# Redesigning an Antibody Interface on a Bacterial YkoF-Type Domain

Target sequence: MFLTAQVSMYPLRQTHLSPVISKALGIFREHGLEVTAGTMSSLVSGPDEALFAAIKEAFQQTASQGDIVMSLTLSNACPIS

Starting design, heavy chain (HC) then light chain (LC): VH: QVQLQESGPGLVAPSQSLSITCTVSGFSLSYYQDNWVRQPPGKGLEWLGMISLYGQIGYNSALKSRLSISKDNSKSQVFLKMNSLHTDDTARYYCARRELGGKYYWGQGTTVTVSS VL: DIVLTQSPASLSASVGETVTITCRASGNIELILAWYQQKQGKSPQLLVYYADNLADGVPSRFSGSGSGTQYSLKINSLQPDDFGSYYCQHSYSFPRTFGGGTKLEIK

Predicted starting complex, target first:
Amino acid sequence: MFLTAQVSMYPLRQTHLSPVISKALGIFREHGLEVTAGTMSSLVSGPDEALFAAIKEAFQQTASQGDIVMSLTLSNACPIS
Amino acid sequence: QVQLQESGPGLVAPSQSLSITCTVSGFSLSYYQDNWVRQPPGKGLEWLGMISLYGQIGYNSALKSRLSISKDNSKSQVFLKMNSLHTDDTARYYCARRELGGKYYWGQGTTVTVSS
Amino acid sequence: DIVLTQSPASLSASVGETVTITCRASGNIELILAWYQQKQGKSPQLLVYYADNLADGVPSRFSGSGSGTQYSLKINSLQPDDFGSYYCQHSYSFPRTFGGGTKLEIK
Repeated sequence: MFLTAQVSMYPLRQTHLSPVISKALGIFREHGLEVTAGTMSSLVSGPDEALFAAIKEAFQQTASQGDIVMSLTLSNACPIS
Repeated sequence: QVQLQESGPGLVAPSQSLSITCTVSGFSLSYYQDNWVRQPPGKGLEWLGMISLYGQIGYNSALKSRLSISKDNSKSQVFLKMNSLHTDDTARYYCARRELGGKYYWGQGTTVTVSS
Repeated sequence: DIVLTQSPASLSASVGETVTITCRASGNIELILAWYQQKQGKSPQLLVYYADNLADGVPSRFSGSGSGTQYSLKINSLQPDDFGSYYCQHSYSFPRTFGGGTKLEIK
């Protein structure tokens, strides 16, 4: 099943947010997902098994560096152009 | 536990094609990517390409026109094909499976010699 | 392609010393970097992934660090078993590339 996720990450009580977000995007790309990066929200799409595996890895790797919140919106629907 | 073993031709003539089979025993409970890596005698490691659990394929940019990676899940096998061999393609060829959680399993490698 | 430049290319050190091997990327790889050890005649073995995570079974005297384009592998209290070759590799994007390697010889 092909999924699209809007992913937002909010590192808590951290002075530098960009390295945490960039590491998460790199993990998504390493899992072969298509990533369209935004300022604090990114679109990530691909097969559902790869997407969920990448979300788990990205959360674990970034949470080891401090408290974070990850917000996900998932859809199997085609985006309206 | 996952184990990988490469099987290849040993000796191949220049301009011919190379085919190597990676046979995987054991099973993975999580996402994985199967990589091909080679090492010429006395030289460093060179990444050739990969195929993921879900069939995503990536190739070394310089070798892409000569490489093909595929798999047969029913036989637990991954395949590397390389066309138009040169003597510079002489190397030990490895397959390796990367799993989540820092798990990375390597085959012992198979030596391919490209010579007249 | 992102090129990884390792330095030094070779290194000699005594048992008990601390050594550091560096890996510089031609573009930002955002911590998606691994380190491998390869002993003579053997397959590579993973030491570090995501820049600073030790693989299972790797002694704590090994450590990885870095960010952006600059990364390091540090080996404290060098042991005779540590000689061999060390490689960095990124998997941030395709193609994945290895550094040129560092040969560690123990005197």

The target is a thiamin/hydroxymethyl pyrimidine-binding YkoF putative domain-containing protein from bacteria, and the binder is an antibody Fv. Residues are numbered sequentially along each chain, not by an antibody scheme. Every structure and every binding outcome below was computed; none was measured.

## The site

The antibody sat on a mostly helical surface of the target. Acidic target residues Glu30, Glu49 and Glu57 lay among basic ones, Lys23 and Arg29, with His31 close by and small residues such as Ser22, Gly26, Ala50 and Ala53 between them.

In the starting model, target Glu30 was the busiest residue. HC Arg98 formed a salt bridge with it, LC Ser91 and LC Tyr50 hydrogen-bonded to it, and the side chains of HC Gln33 and LC Arg96 bonded to its backbone. HC Tyr31 and Tyr54 lay over target His31, Glu49, Ala50 and Ala53, while LC Glu30, Leu31 and Ile32 covered Ser22, Lys23 and Gly26.

Each step below was compared with the working design, meaning the best design so far.

## Step 1: HC tyrosine 54 to arginine

The edit changed HC tyrosine 54, in CDR-H2, to arginine. The variant ranked about level with the starting design, which remained the working design. Tyr54 had packed on target Glu49 and Ala50 and hydrogen-bonded to the backbone of Glu49. Arg54 kept the contact with Glu49 and added a salt bridge to it, but lost Ala50. The new charge pair may simply have offset what was lost.

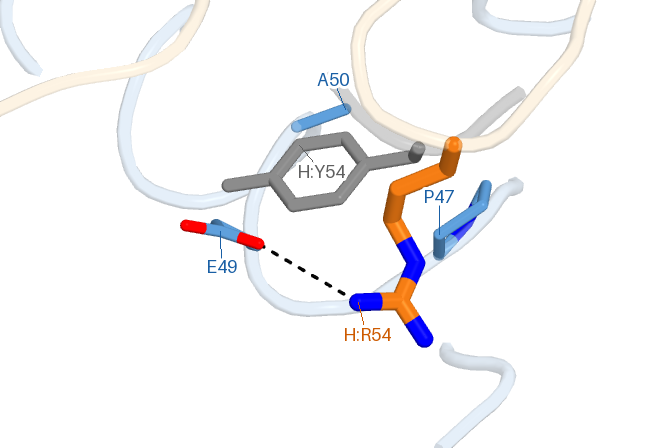
Close-up of HC tyrosine 54 to arginine near target Pro47, Glu49 and Ala50, with the old side chain gray, the new one orange and the target's residues blue. Here and below, any dashes link polar atoms that lie close in one sampled model; the discussion ignores those that don't recur across predictions.

## Step 2: LC serine 91 to asparagine, with LC arginine 96 to leucine

Two CDR-L3 edits came together: LC serine 91 to asparagine and LC arginine 96 to leucine. By the model, the pair was far less likely to bind, and it was not carried forward. Ser91 had hydrogen-bonded to target Glu30, and Arg96 to that residue's backbone. The variant could not be placed on the target with confidence, so its new contacts are unknown. Leucine cannot hydrogen-bond through its side chain, which may have contributed, but the pair cannot be separated here.

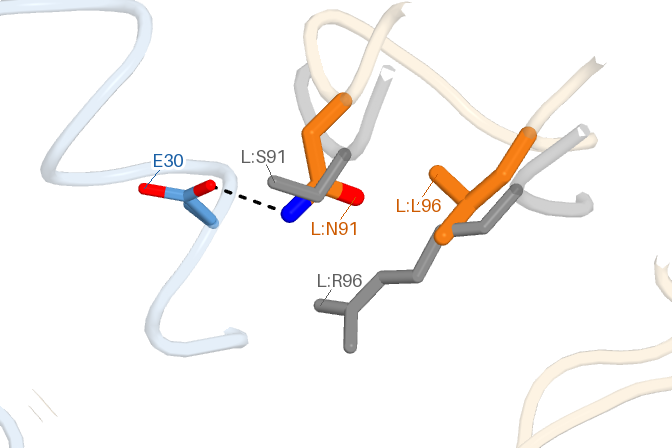
Close-up of LC serine 91 to asparagine and LC arginine 96 to leucine near target Glu30.

## Step 3: HC arginine 98 to histidine

Here HC arginine 98, in CDR-H3, became histidine. The variant ranked far worse, and the working design stood. Arg98 had made a salt bridge with target Glu30; with histidine, no reliable placement emerged. Histidine is shorter and mostly uncharged at neutral pH, so it was probably a poor replacement partner for the glutamate.

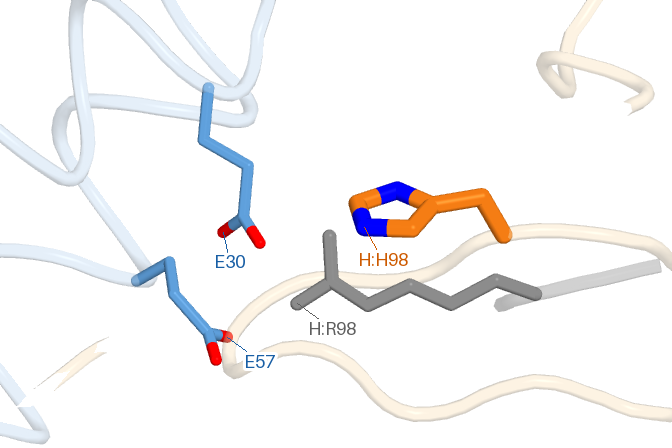
Close-up of HC arginine 98 to histidine near target Glu30 and Glu57, with the variant laid onto the earlier design's pose.

## Step 4: LC tyrosine 49 to phenylalanine

This edit replaced LC tyrosine 49, a framework residue, with phenylalanine. The model saw next to no difference, and the working design was kept. Both side chains only grazed target Gln61. The lost hydroxyl had no listed bond to the target, which fits the flat result.

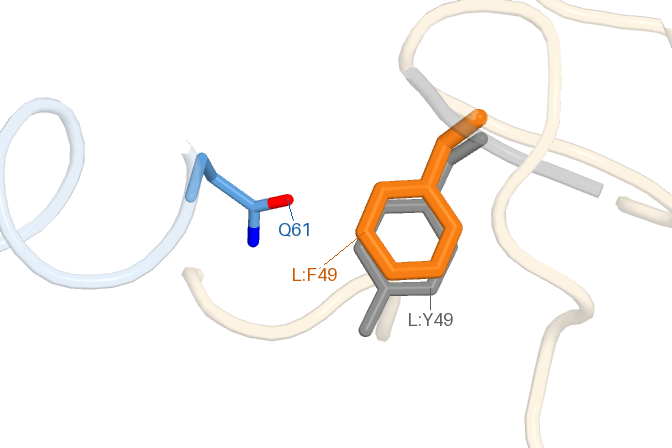
Close-up of LC tyrosine 49 to phenylalanine near target Gln61.

## Step 5: LC tyrosine 50 to leucine

LC tyrosine 50, in CDR-L2, was changed to leucine. That made binding far less likely, by the model, and the edit was dropped. Tyr50 had packed on target Ile27, Glu30, Glu57 and Gln61 while hydrogen-bonding to both glutamates. The leucine variant had no trustworthy pose. Leucine is greasy but has neither a ring nor a hydroxyl, so it likely could not replace this mixture of contacts.

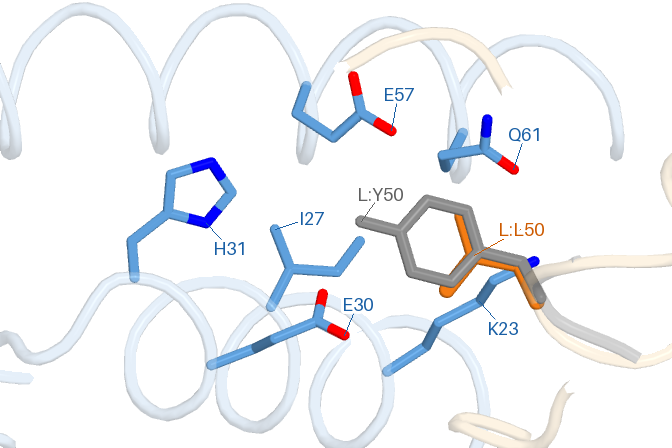
Close-up of LC tyrosine 50 to leucine near target Lys23, Ile27, Glu30, His31, Glu57 and Gln61, with the variant laid onto the earlier design's pose.

## Step 6: LC arginine 96 to lysine

LC arginine 96 returned, this time changed alone to lysine. The ranking hardly moved, and the working design was unchanged. Arginine's hydrogen bond to the backbone of target Glu30 disappeared, leaving lysine only lightly touching that residue. Keeping a positive charge near an acid may have made up for the lost bond.

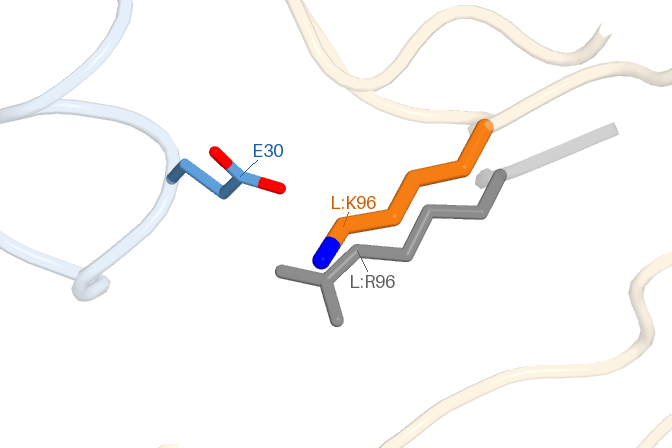
Close-up of LC arginine 96 to lysine near target Glu30.

## Step 7: LC serine 91 to tyrosine

LC serine 91, in CDR-L3, became tyrosine. The variant ranked worse, so serine stayed. Tyr91 still packed on target Glu30 but no longer hydrogen-bonded to it. The extra bulk probably did not repay the lost polar contact.

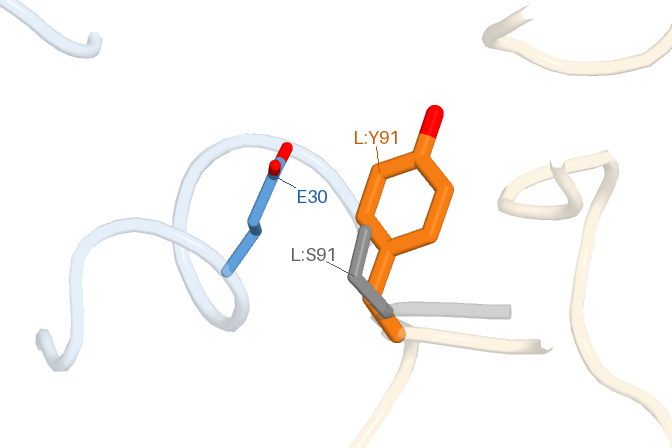
Close-up of LC serine 91 to tyrosine near target Glu30.

## Step 8: HC glutamine 33 to glutamate

The edit turned HC glutamine 33, in CDR-H1, into glutamate. It ranked far worse and went no further. Gln33 had hydrogen-bonded to the backbone of target Glu30; the variant gave no dependable pose. Glutamate is nearly the same size but negatively charged, so repulsion from the acidic target residue is a plausible cause.

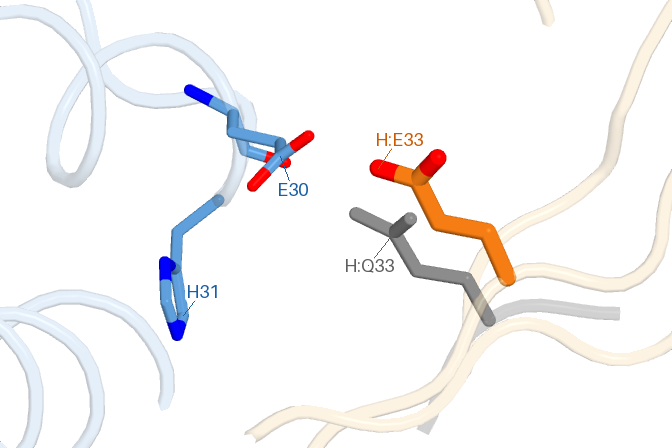
Close-up of HC glutamine 33 to glutamate near target Glu30 and His31.

## Step 9: HC leucine 100 to aspartate

HC leucine 100, in CDR-H3, was exchanged for aspartate. The variant was more likely to bind, by the model, and became the new working design. Leu100 had made only slight contact with target His31, Ala53 and Glu57. Asp100 hydrogen-bonded to His31 and packed on His31 and Glu57, while the backbone of neighboring HC Gly101 gained a hydrogen bond to Glu57. A polar partner for His31 probably outweighed the drawback of an acid close to Glu57.

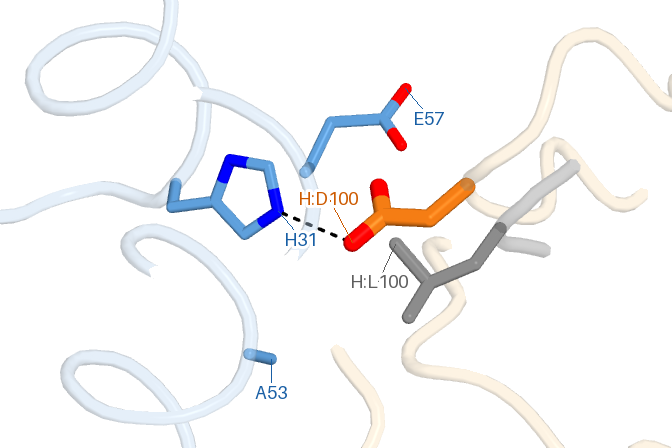
Close-up of HC leucine 100 to aspartate near target His31, Ala53 and Glu57.

## Step 10: HC tyrosine 54 to aspartate

HC tyrosine 54 was edited again, now to aspartate. This variant ranked better and replaced the working design. Tyr54 had been packing on target Ala50; Asp54 packed on Pro47 instead. Nearby, HC Tyr31 now packed on Glu49 and Ala50, and the side chain of HC Gln56 hydrogen-bonded to the backbone of His31. The smaller residue may have made room for these neighbors. Its charge offers no obvious explanation, since Glu49 is also acidic.

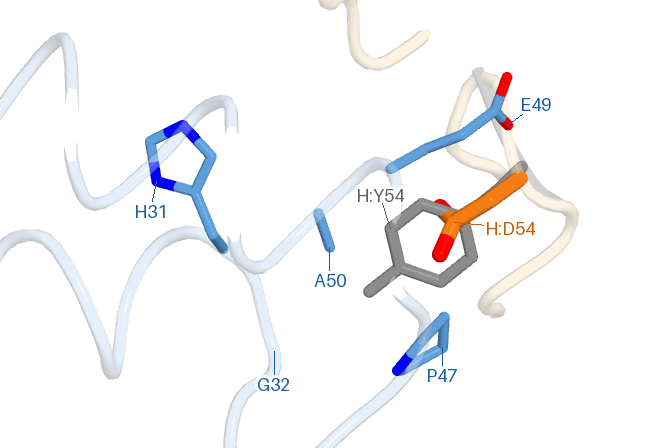
Close-up of HC tyrosine 54 to aspartate near target His31, Gly32, Pro47, Glu49 and Ala50.

## Step 11: HC glycine 101 to serine

HC glycine 101, in CDR-H3, was changed to serine. The result was a near tie, and glycine was retained. The backbone bond to target Glu57 survived, and the serine side chain added another. LC Asn53 also gained a hydrogen bond to Lys23, but HC Asp100 stopped packing on His31 and LC Glu30 on Ser22. These gains and losses may have canceled out.

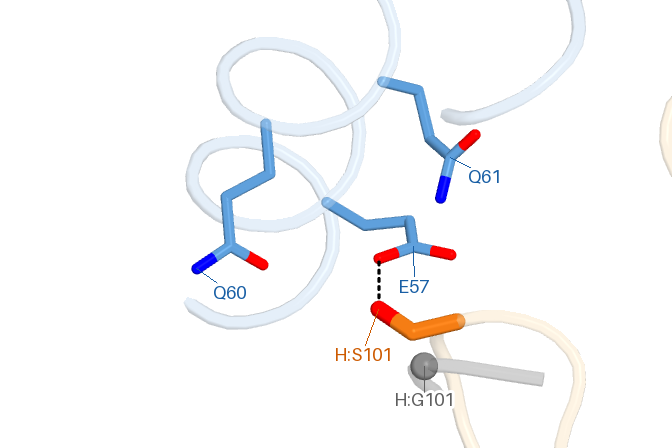
Close-up of HC glycine 101 to serine near target Glu57, Gln60 and Gln61.

## Step 12: HC tyrosine 31 to phenylalanine

HC tyrosine 31, in CDR-H1, became phenylalanine. The two designs were predicted to be about equal, and tyrosine was kept. Both rings packed on target His31, Glu49, Ala50 and Ala53. The ring therefore seems to matter more here than the hydroxyl.

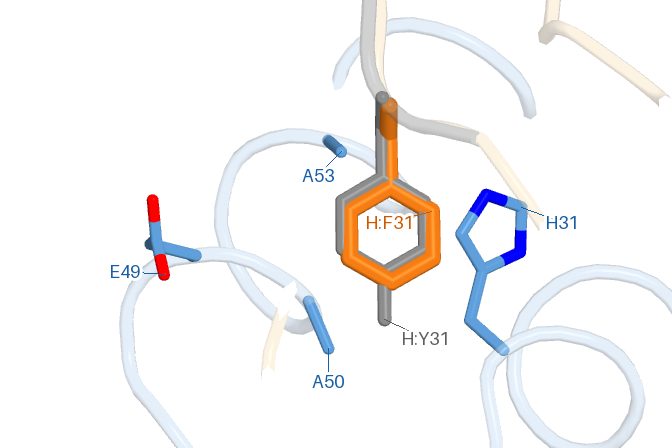
Close-up of HC tyrosine 31 to phenylalanine near target His31, Glu49, Ala50 and Ala53.

## Step 13: HC tyrosine 31 to tryptophan

At the same position, tyrosine 31 was changed to tryptophan. Again the ranking was essentially unchanged, and the working design held. Trp31 packed on target His31, Ala50 and Ala53 but not Glu49, which HC Asp54 now touched instead. A larger aromatic side chain was apparently tolerated without being an advantage.

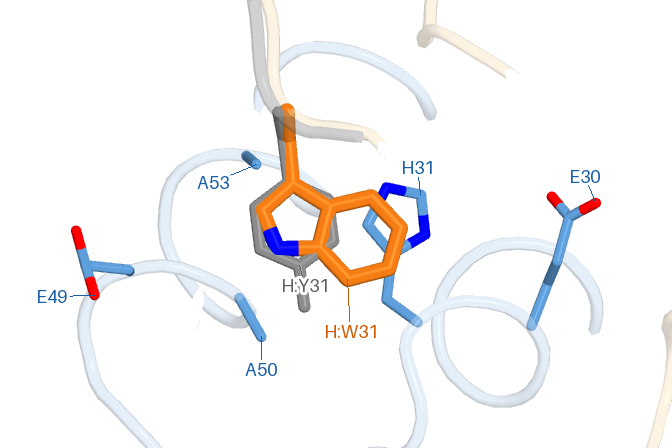
Close-up of HC tyrosine 31 to tryptophan near target Glu30, His31, Glu49, Ala50 and Ala53.

## Step 14: HC glutamine 56 to threonine, with LC serine 91 to tyrosine

Two edits were combined: HC glutamine 56, in CDR-H2, to threonine, and LC serine 91 to tyrosine. Together they ranked worse and were set aside. Thr56 kept no steady contact, whereas Gln56 had bonded to the backbone of target His31 and packed on Gly32 and Pro47. Tyr91 again lost serine's bond to Glu30. That serine edit had already ranked worse alone in an earlier design, so threonine's share is unclear.

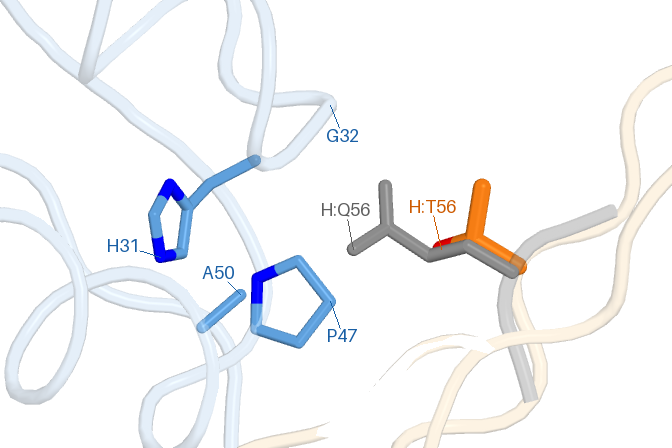
Close-up of HC glutamine 56 to threonine near target His31, Gly32, Pro47 and Ala50.

## Step 15: HC tyrosine 31 to leucine

Tyrosine 31 was next changed to leucine. By the model this variant was less likely to bind, and tyrosine remained. Leu31 still packed on target Ala50 and Ala53 but lost His31 and Glu49. Leucine has no aromatic ring, which probably left this patch less well covered.

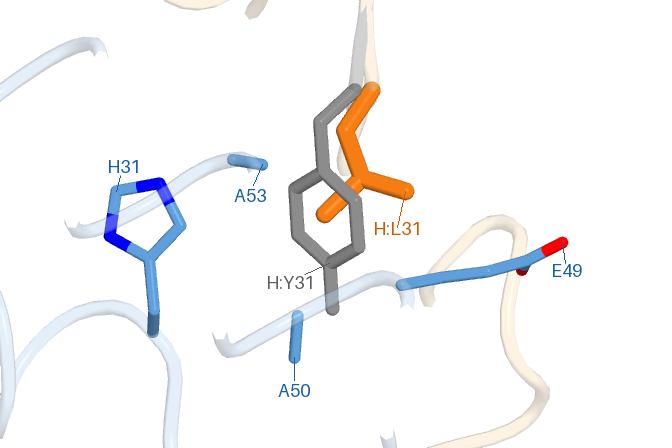
Close-up of HC tyrosine 31 to leucine near target His31, Glu49, Ala50 and Ala53.

## Step 16: LC glutamate 30 to leucine, with LC leucine 31 to phenylalanine

A CDR-L1 pair changed together: LC glutamate 30 to leucine and LC leucine 31 to phenylalanine. The double variant ranked better and became the working design. Glu30 had packed on and hydrogen-bonded to target Ser22; Leu30 gave up that bond but packed on Ser22, Leu25 and Gly26. Phe31 covered Pro19, Ser22 and Lys23, where Leu31 had touched only Lys23. The broader nonpolar cover probably helped, though neither edit can be credited alone.

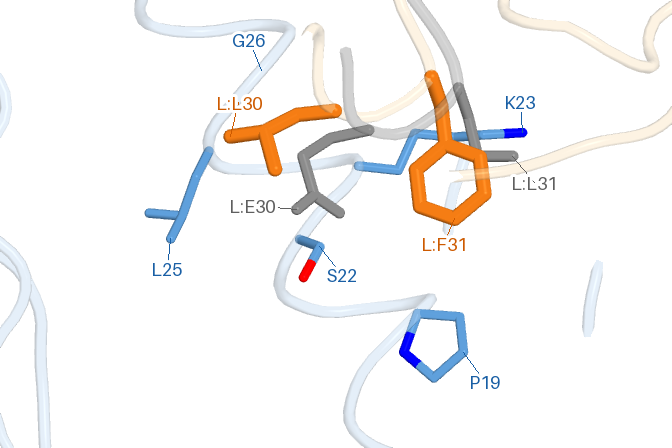
Close-up of LC glutamate 30 to leucine and LC leucine 31 to phenylalanine near target Pro19, Ser22, Lys23, Leu25 and Gly26.

## The best design

The design from step 16 was the overall best, predicted to be far better than the start. It carried HC Asp54 and Asp100 with LC Leu30 and Phe31.

Best design, HC then LC: VH: QVQLQESGPGLVAPSQSLSITCTVSGFSLSYYQDNWVRQPPGKGLEWLGMISLDGQIGYNSALKSRLSISKDNSKSQVFLKMNSLHTDDTARYYCARREDGGKYYWGQGTTVTVSS VL: DIVLTQSPASLSASVGETVTITCRASGNILFILAWYQQKQGKSPQLLVYYADNLADGVPSRFSGSGSGTQYSLKINSLQPDDFGSYYCQHSYSFPRTFGGGTKLEIK

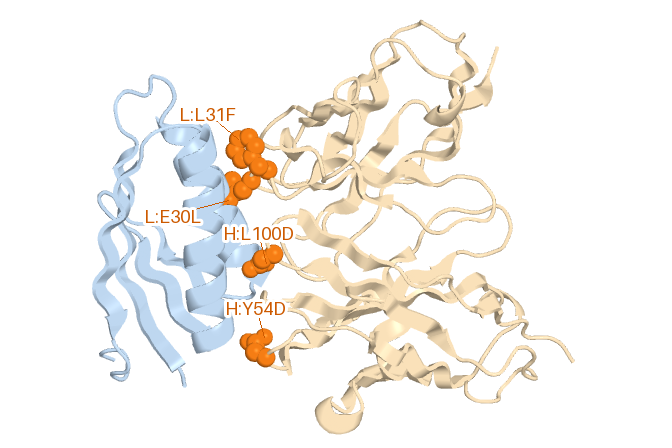
The whole final complex, with the target pale blue, the binder pale orange and the side chains that differ from the start shown as orange spheres.

## What this target wants from a binder

The predictions favor building around target Glu30. HC position 98 wants arginine, and HC 33 wants a neutral hydrogen-bonding side chain such as glutamine, not an acid. LC 91 suits a small polar serine better than tyrosine. LC 96 accepts arginine or lysine; leucine is doubtful, having been tried only alongside another edit. LC 50 wants tyrosine, which spans Glu30 and Glu57 in a way leucine probably cannot.

Over target His31 and the alanines, HC 31 needs an aromatic ring: tyrosine, phenylalanine and tryptophan ranked alike, and leucine ranked worse. HC 100 favors aspartate, which reaches His31 despite the nearby Glu57. HC 54 also favors aspartate over tyrosine or arginine, for reasons the contacts only partly show. Glutamine at HC 56 looks useful, but its replacement was never tested alone.

Along target Pro19 to Gly26, nonpolar side chains at LC 30 and 31 are favored as a pair. The main things to avoid are an acid facing Glu30 without a compensating partner, and exchanging a polar contact there for bulk alone.